Side-chain changes in a minibinder against a MaoC family dehydratase

The target was a MaoC family dehydratase.

Target sequence: MKTPRFDAVHVGDLLPGLVAGPITRHTLGVYAGASGDYNPLHIDADVARQAGMTDVIAHGMLSAAYLARVINRWVDQAALRHLGVRFVAITHLGDTVCCQAKVTGKFVQDEENRVELELTARNQAGQIKLTGSAVVALP

Starting binder sequence: SAFSLFFFFSIAALPGSEIEIDQLAGNEAILRLRDLDDPDKPPMVFRVRYDPESGQVTIRRLNAP

In silico complex, binder last:
Amino acid sequence: MKTPRFDAVHVGDLLPGLVAGPITRHTLGVYAGASGDYNPLHIDADVARQAGMTDVIAHGMLSAAYLARVINRWVDQAALRHLGVRFVAITHLGDTVCCQAKVTGKFVQDEENRVELELTARNQAGQIKLTGSAVVALP
Amino acid sequence: SAFSLFFFFSIAALPGSEIEIDQLAGNEAILRLRDLDDPDKPPMVFRVRYDPESGQVTIRRLNAP
């Protein structure tokens, strides 16, 4: 995907989104190995149930990575200035993760054109799982 | 891409937590993890680095006690 010029971007614009999942045990096994996050809540259903959950849960950071990918499809990684993510609710087995990024601001800082983004990750029922913000540089 | 690799590290990111990532260079970033249920607790701070030659991601806690 080609990065837009600053003057072609407008507040309210949506970036191309990302739909990931459905989340499976295989998804979580692959992510655990890749991330080094072997917390048994993501792996061992018996441990998850003892902790009060119905089954294993997805890593919050997996969905944060999906949000980061939305940004990286739009801009080069060197253009990222800030990324903040708040973990709001658990993503469960079988969920899809629907990622959206929206332009919420444009400004100049340090003689550099910057765009602020609002980020959300929702499941298939529209329930918010992650919220966030990002700042990226544009030419 | 290096964006994707920032998220291949062991961070407990349960509801009630927040991360902030500030990029230092193309292959390196600072990640802060906050516990929103305990706002007086200082954030955990990590340096994340990607080595494109080896493909290796290195994560180091910067503010360990």

All structures and outcomes below were computed, and none was measured in an experiment.

The first step, F8->W/I19->Y/E20->R/I21->M, gave what was likely a far poorer binder than the starting design. Binder F8 had rested on target Y31, A34 and S35. On the binder's first strand, I19 and I21 had paired through their backbones with target V85 and L83, and E20 had touched target H82. The variant could not be placed reliably. Larger side chains may have crowded the strand pairing, but no single change could be blamed.

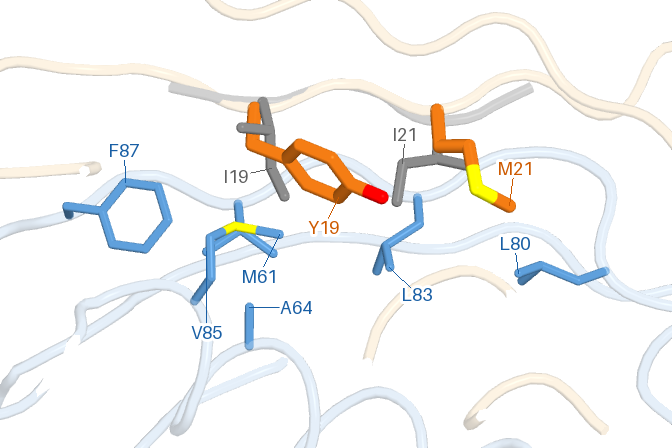
Binder I19->Y and I21->M near target M61, L83, V85 and F87, with old side chains gray, new ones orange and target residues blue. The close-ups each come from a single predicted structure, whose polar contacts are dashed; only those that persist from model to model count as bonds in the text.

With F8->Y/S17->T/L36->N present, the binder's hold was predicted to loosen greatly relative to the starting design. The changes added a hydroxyl to the ring beside target Y31, branched the residue whose backbone bonded to target F87, and made the leucine lying on target R86 polar. Again the pose was too uncertain to show which mattered.

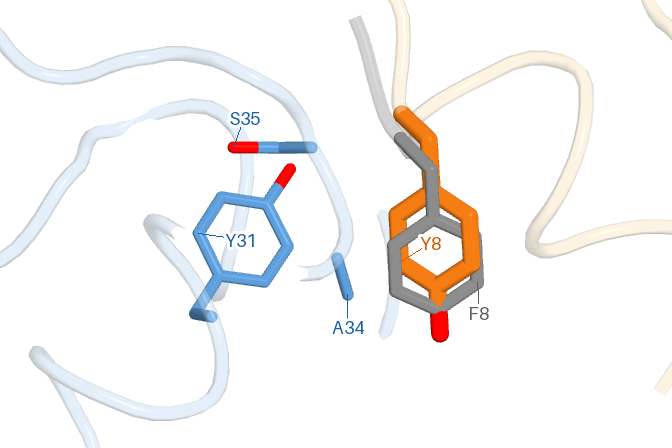
Binder F8->Y beside target Y31, A34 and S35.

For F3->S/F8->L/S10->Y/I19->L, the prediction was poorer binding than the starting design, with no dependable pose. Binder F3 had covered target A68, I71, N72, Q77 and L80, a surface that serine is too small to span. Binder S10, whose backbone had bonded to target S35, meanwhile became much bulkier. Either could have contributed, as could the new leucines.

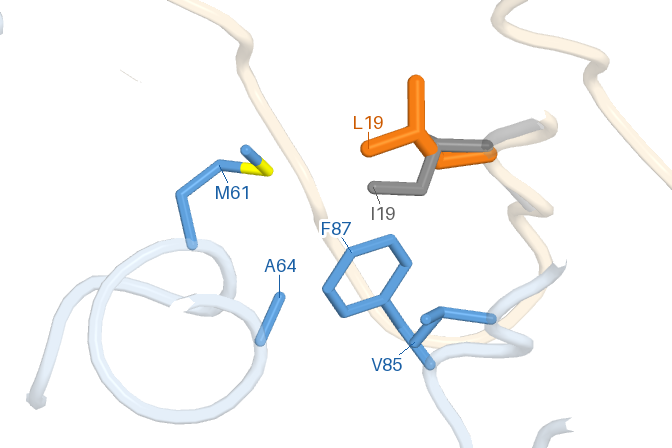
Binder I19->L near target M61, A64, V85 and F87.

Incorporating F6->W/A12->D was predicted to boost affinity, and this variant became the best design so far. Neither loop position had made a steady contact before. Binder W6 now lay against target Q77, and binder D12 hydrogen-bonded to target N39, although it sat near the like charge of target D37. These gains apparently outweighed that repulsion and the loss of packing on target S35 and G60.

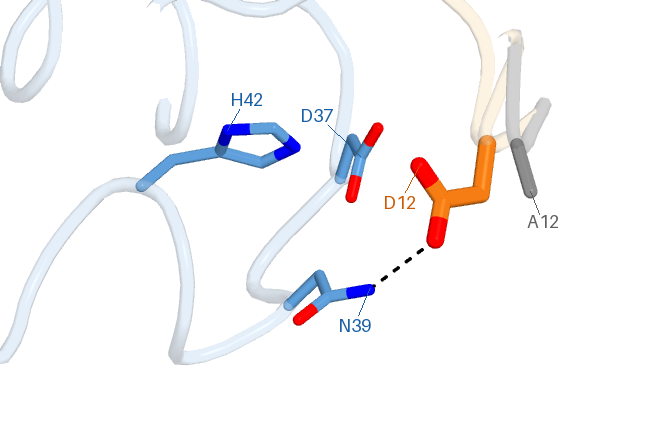
Binder A12->D among target D37, N39 and H42.

Following I11->L/E18->R/I21->V, the complex showed severely impaired predicted binding against the best design so far, and its arrangement was unresolved. Binder E18 had formed a salt bridge with target R86, so an arginine there plausibly turned attraction into repulsion. However, valine also shortened the side chain resting on target L83, and binder I11 had grazed target D37 and M61.

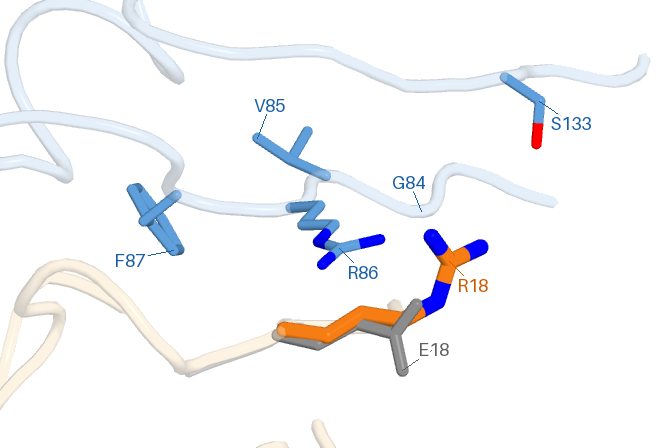
Binder E18->R beside target V85, R86 and F87.

The P15->I/N27->S variant was likely a poorer binder than the best design so far. Binder I15 kept proline's contacts with target V88, A89 and I90 and added F87, while S27 gave up a faint contact with target Q77. The contacts did not readily explain the decline. Proline's rigidity may have helped shape the loop leading into the binder's first strand.

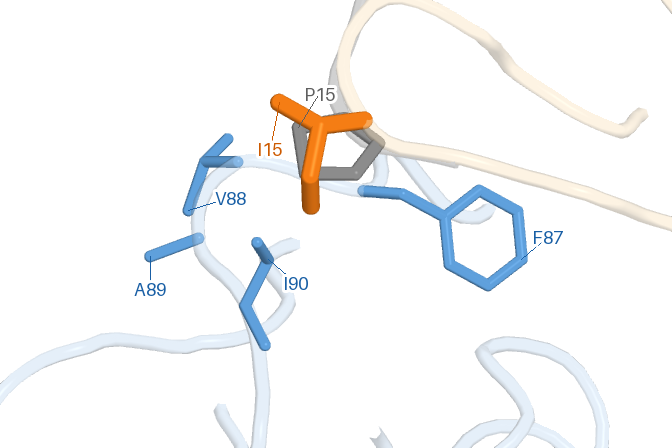
Binder P15->I against target F87, V88, A89 and I90.

With A2->L/E18->V in place, the binder's hold was expected to loosen. Binder L2 gained a backbone hydrogen bond to target Q77, but V18, though still touching target R86, could not form a salt bridge. The binder's N-terminal loop also lost packing on target L83 and Y31 and its backbone bond to S35, so the cost may have extended well beyond the missing charge.

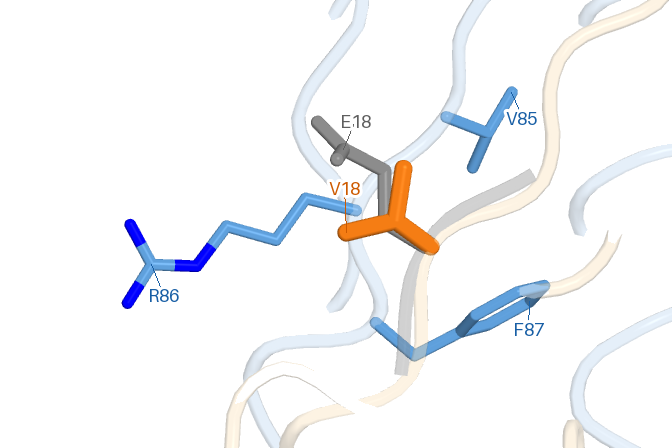
Binder E18->V next to target V85, R86 and F87.

The computed result of S4->V/W6->H/A13->F was much poorer binding, and the binder had no well-defined position. Binder A13 had fitted against target M61 and F87, where a phenyl ring may have been too large. The same step replaced the tryptophan on target Q77 and a serine that had brushed target A65, R69 and N72, leaving the cause uncertain.

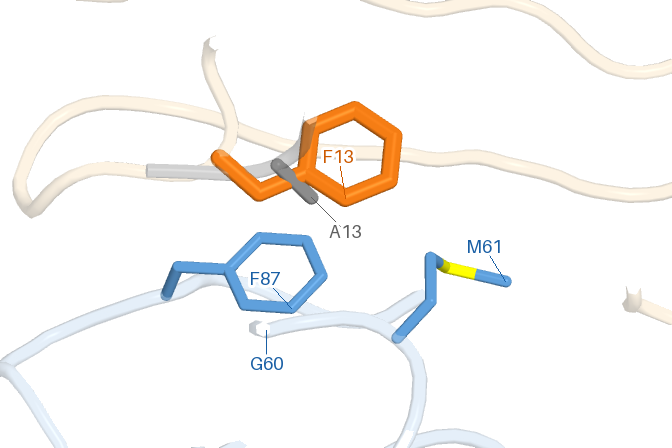
Binder A13->F near target G60, M61 and F87.

Introducing F7->A/A13->P/I19->L raised the predicted affinity, and all three changes were carried forward. Binder P13 kept the contacts with target M61 and F87, and its compact ring may have stiffened the loop. Binder L19 also packed on these residues and retained the backbone bond to target V85, while binder D12 came to rest on target H42. Surprisingly, the gain came despite losing binder F7's broad packing on target M61, A64, A65, A68 and L83, along with other N-terminal contacts. I19->L had also appeared in the third step, so its effect evidently could not be read from that combination.

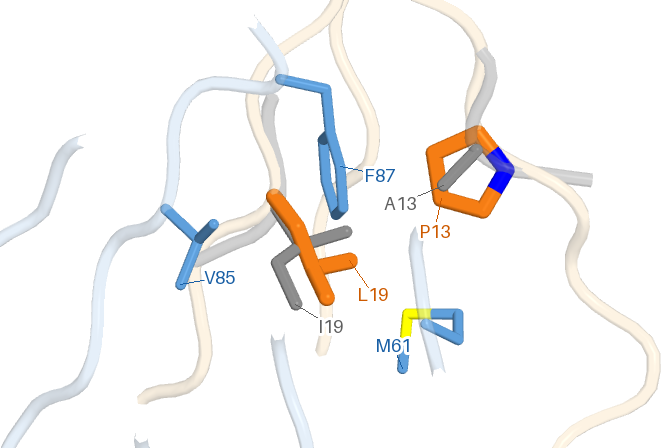
Binder I19->L and A13->P against target M61, V85 and F87.

After F3->Y/S17->K/Q23->E, the modelled complex showed impaired binding compared with the best design so far. Binder residue 3 went from packing on target L80 to only skimming Q77. Binder K17 preserved the backbone bond to target F87, but E23 lost the one that Q23 had made with target R81. Fraying at this end of the strand pairing was a possible cause.

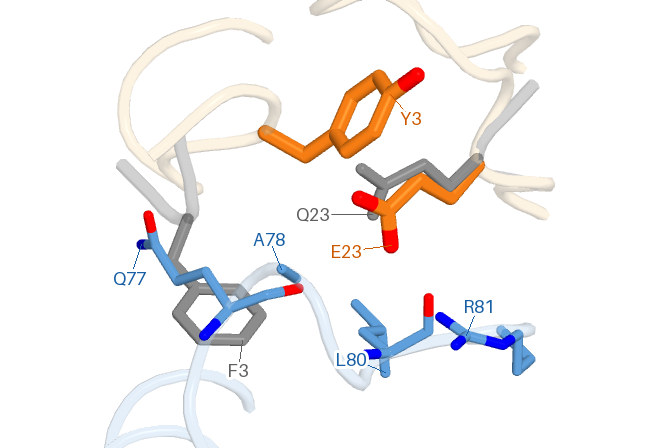
Binder F3->Y and Q23->E near target Q77, A78, L80 and R81, with the old binder laid onto the new pose.

The F8->Q/E20->D/Q56->R variant was likely a better binder and became the best design so far. The changed residues explained little: binder Q8 stayed marginal at target A34 and S35, D20 touched target H82 as E20 had, and R56 made no steady contact. The gain may have come from resettling of the N-terminal loop, where binder L5 reached target Q77, W6 reached target A65, and S10 hydrogen-bonded to the backbone of target G36.

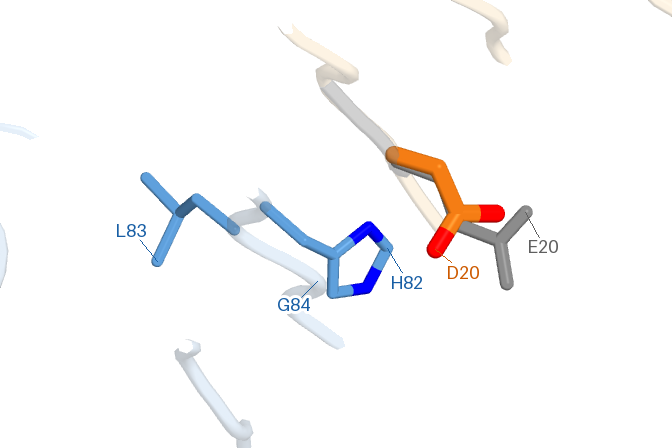
Binder E20->D beside target H82, L83 and G84.

With A2->D/F3->Y/S10->P/I11->L present, the hold on the target was predicted to tighten, and the changes were kept. Binder F3 had by now shifted to target V30 and A34, and Y3 settled among target Y31, A34, L62 and A65, a largely nonpolar patch suited to an aromatic ring. This different setting may explain why F3->Y fared differently than in the tenth step, although the accompanying changes differed too. Binder D2 put a negative charge near target R69, P10 traded hydrogen bonds for packing on target G36 and D37, and L11 only grazed target D37 and M61. Binder A7 gained a backbone bond to target Y31 and packing on A65, while binder W6 withdrew from target A65, A68 and L83.

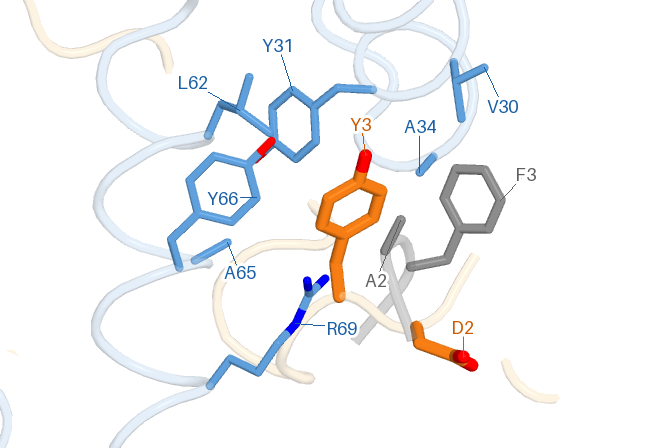
Binder F3->Y and A2->D near target Y31, A34, L62, A65 and R69.

For L5->R/Q8->L, the prediction was improved binding, giving a new best design so far. Binder R5 lay against target Q77 as leucine had. Binder L8 turned a faint contact into packing on target A34, and neighboring binder F9 reached target M61. Better nonpolar contact probably offset the loss of P10's packing on target D37 and of the salt bridge between binder E18 and target R86.

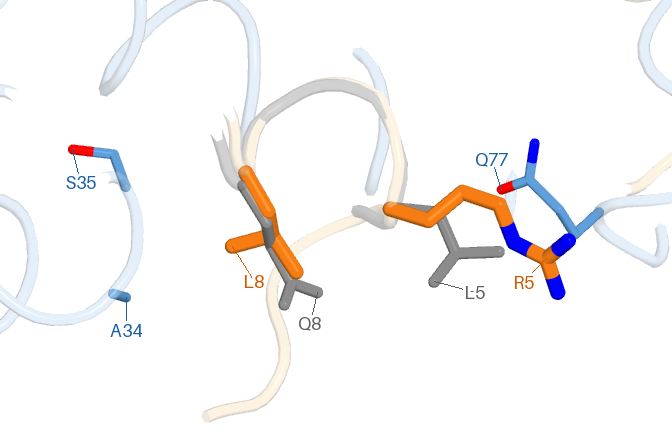
Binder Q8->L and L5->R near target A34, S35 and Q77.

Incorporating P10->S/D20->S/A25->S was expected to reduce affinity. Binder S10 restored hydrogen bonds to target S35 and G36, the salt bridge to target R86 returned, and binder residue 25 stayed out of contact. However, S20 lost aspartate's hydrogen bond and packing with target H82, and the backbone of binder I21 also let go of H82. Weaker anchoring at that histidine, or a floppier loop without proline, may have outweighed the recovered bonds.

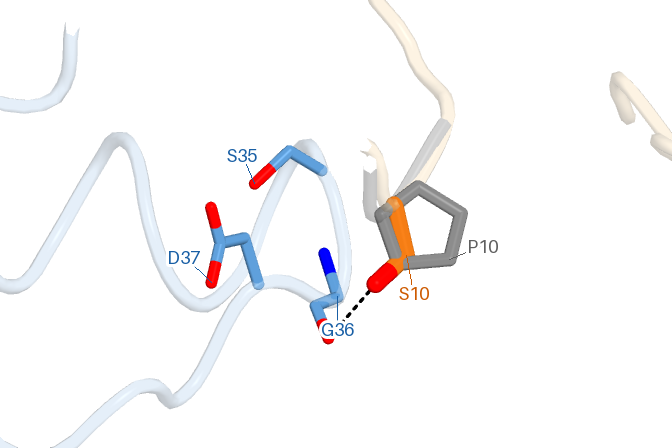
Binder P10->S beside target S35, G36 and D37.

Following Y3->K/D12->A/L14->E/I21->P, predicted binding was greatly impaired and no trustworthy pose emerged. The changes removed the binder's ring from the target Y31 patch and its hydrogen bonds to target N39 and H42, and put a charge near target F87. Proline also lacks the amide hydrogen used in strand pairing, making it an unlikely fit opposite target L83. These effects could not be separated.

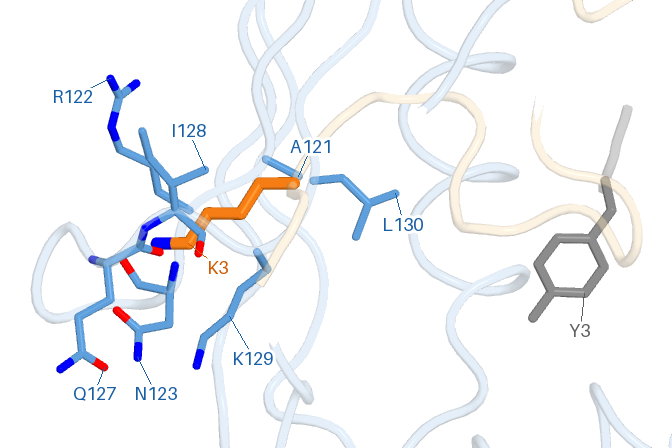
Binder Y3->K near target A121, R122, N123 and Q127 to L130, with the variant laid onto the earlier design's pose.

The L24->E/M44->A variant was likely on par with the best design so far and was not adopted. Neither binder position, one in a loop and one in the third strand, contacted the target steadily before or after, consistent with the unchanged prediction.

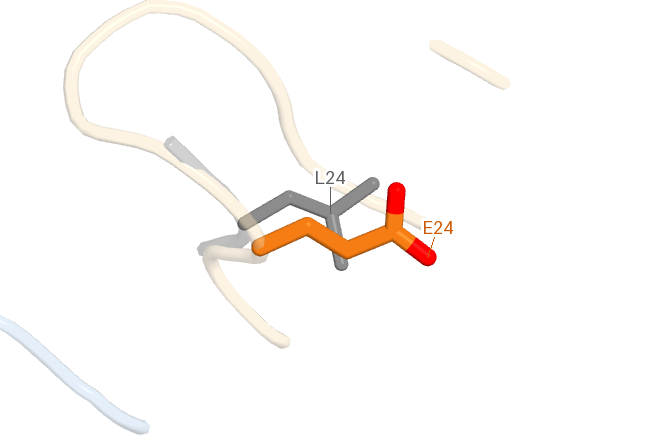
Binder L24->E, with no target residue close enough to be drawn.

The best design overall came from the thirteenth step. It had a confidently modelled interface and was predicted to bind far better than the starting design.

Final binder sequence: SDYSRWALFPLDPLPGSELDIDQLAGNEAILRLRDLDDPDKPPMVFRVRYDPESGRVTIRRLNAP

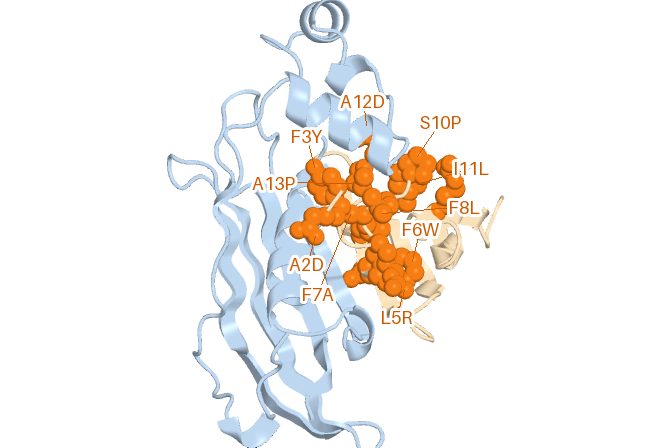
The whole final complex, with the target pale blue, the binder pale orange and side chains that differ from the start as orange spheres.

Taken together, the predictions favored a binder strand paired along the target's exposed strand, with binder G16, S17, L19, I21 and Q23 bonding through their backbones to target F87, V85, L83 and R81. They favored medium-sized aliphatic side chains at binder positions 19 and 21, against target M61, F87 and L83, and aspartates at 20 and 22 to hydrogen-bond with target H82. In the preceding loop, they favored prolines at 10, 13 and 15, against target G36, M61 and F87, and V88 to I90, respectively, with an aspartate at 12 for target N39 and H42. Nearer the N-terminus, the preferred arrangement had an aromatic ring at 3 in the target Y31 patch, leucine at 8 on target A34, phenylalanine at 9 on target M61, and an acid at 2, which formed a salt bridge with target R69 in the final model.

The predictions disfavored variants with large rings at binder positions 13 or 19, proline at 21, a positive charge facing target R86, or loss of the bonds to target H82 and R81. Because every step combined changes, these preferences remain inferences about individual residues.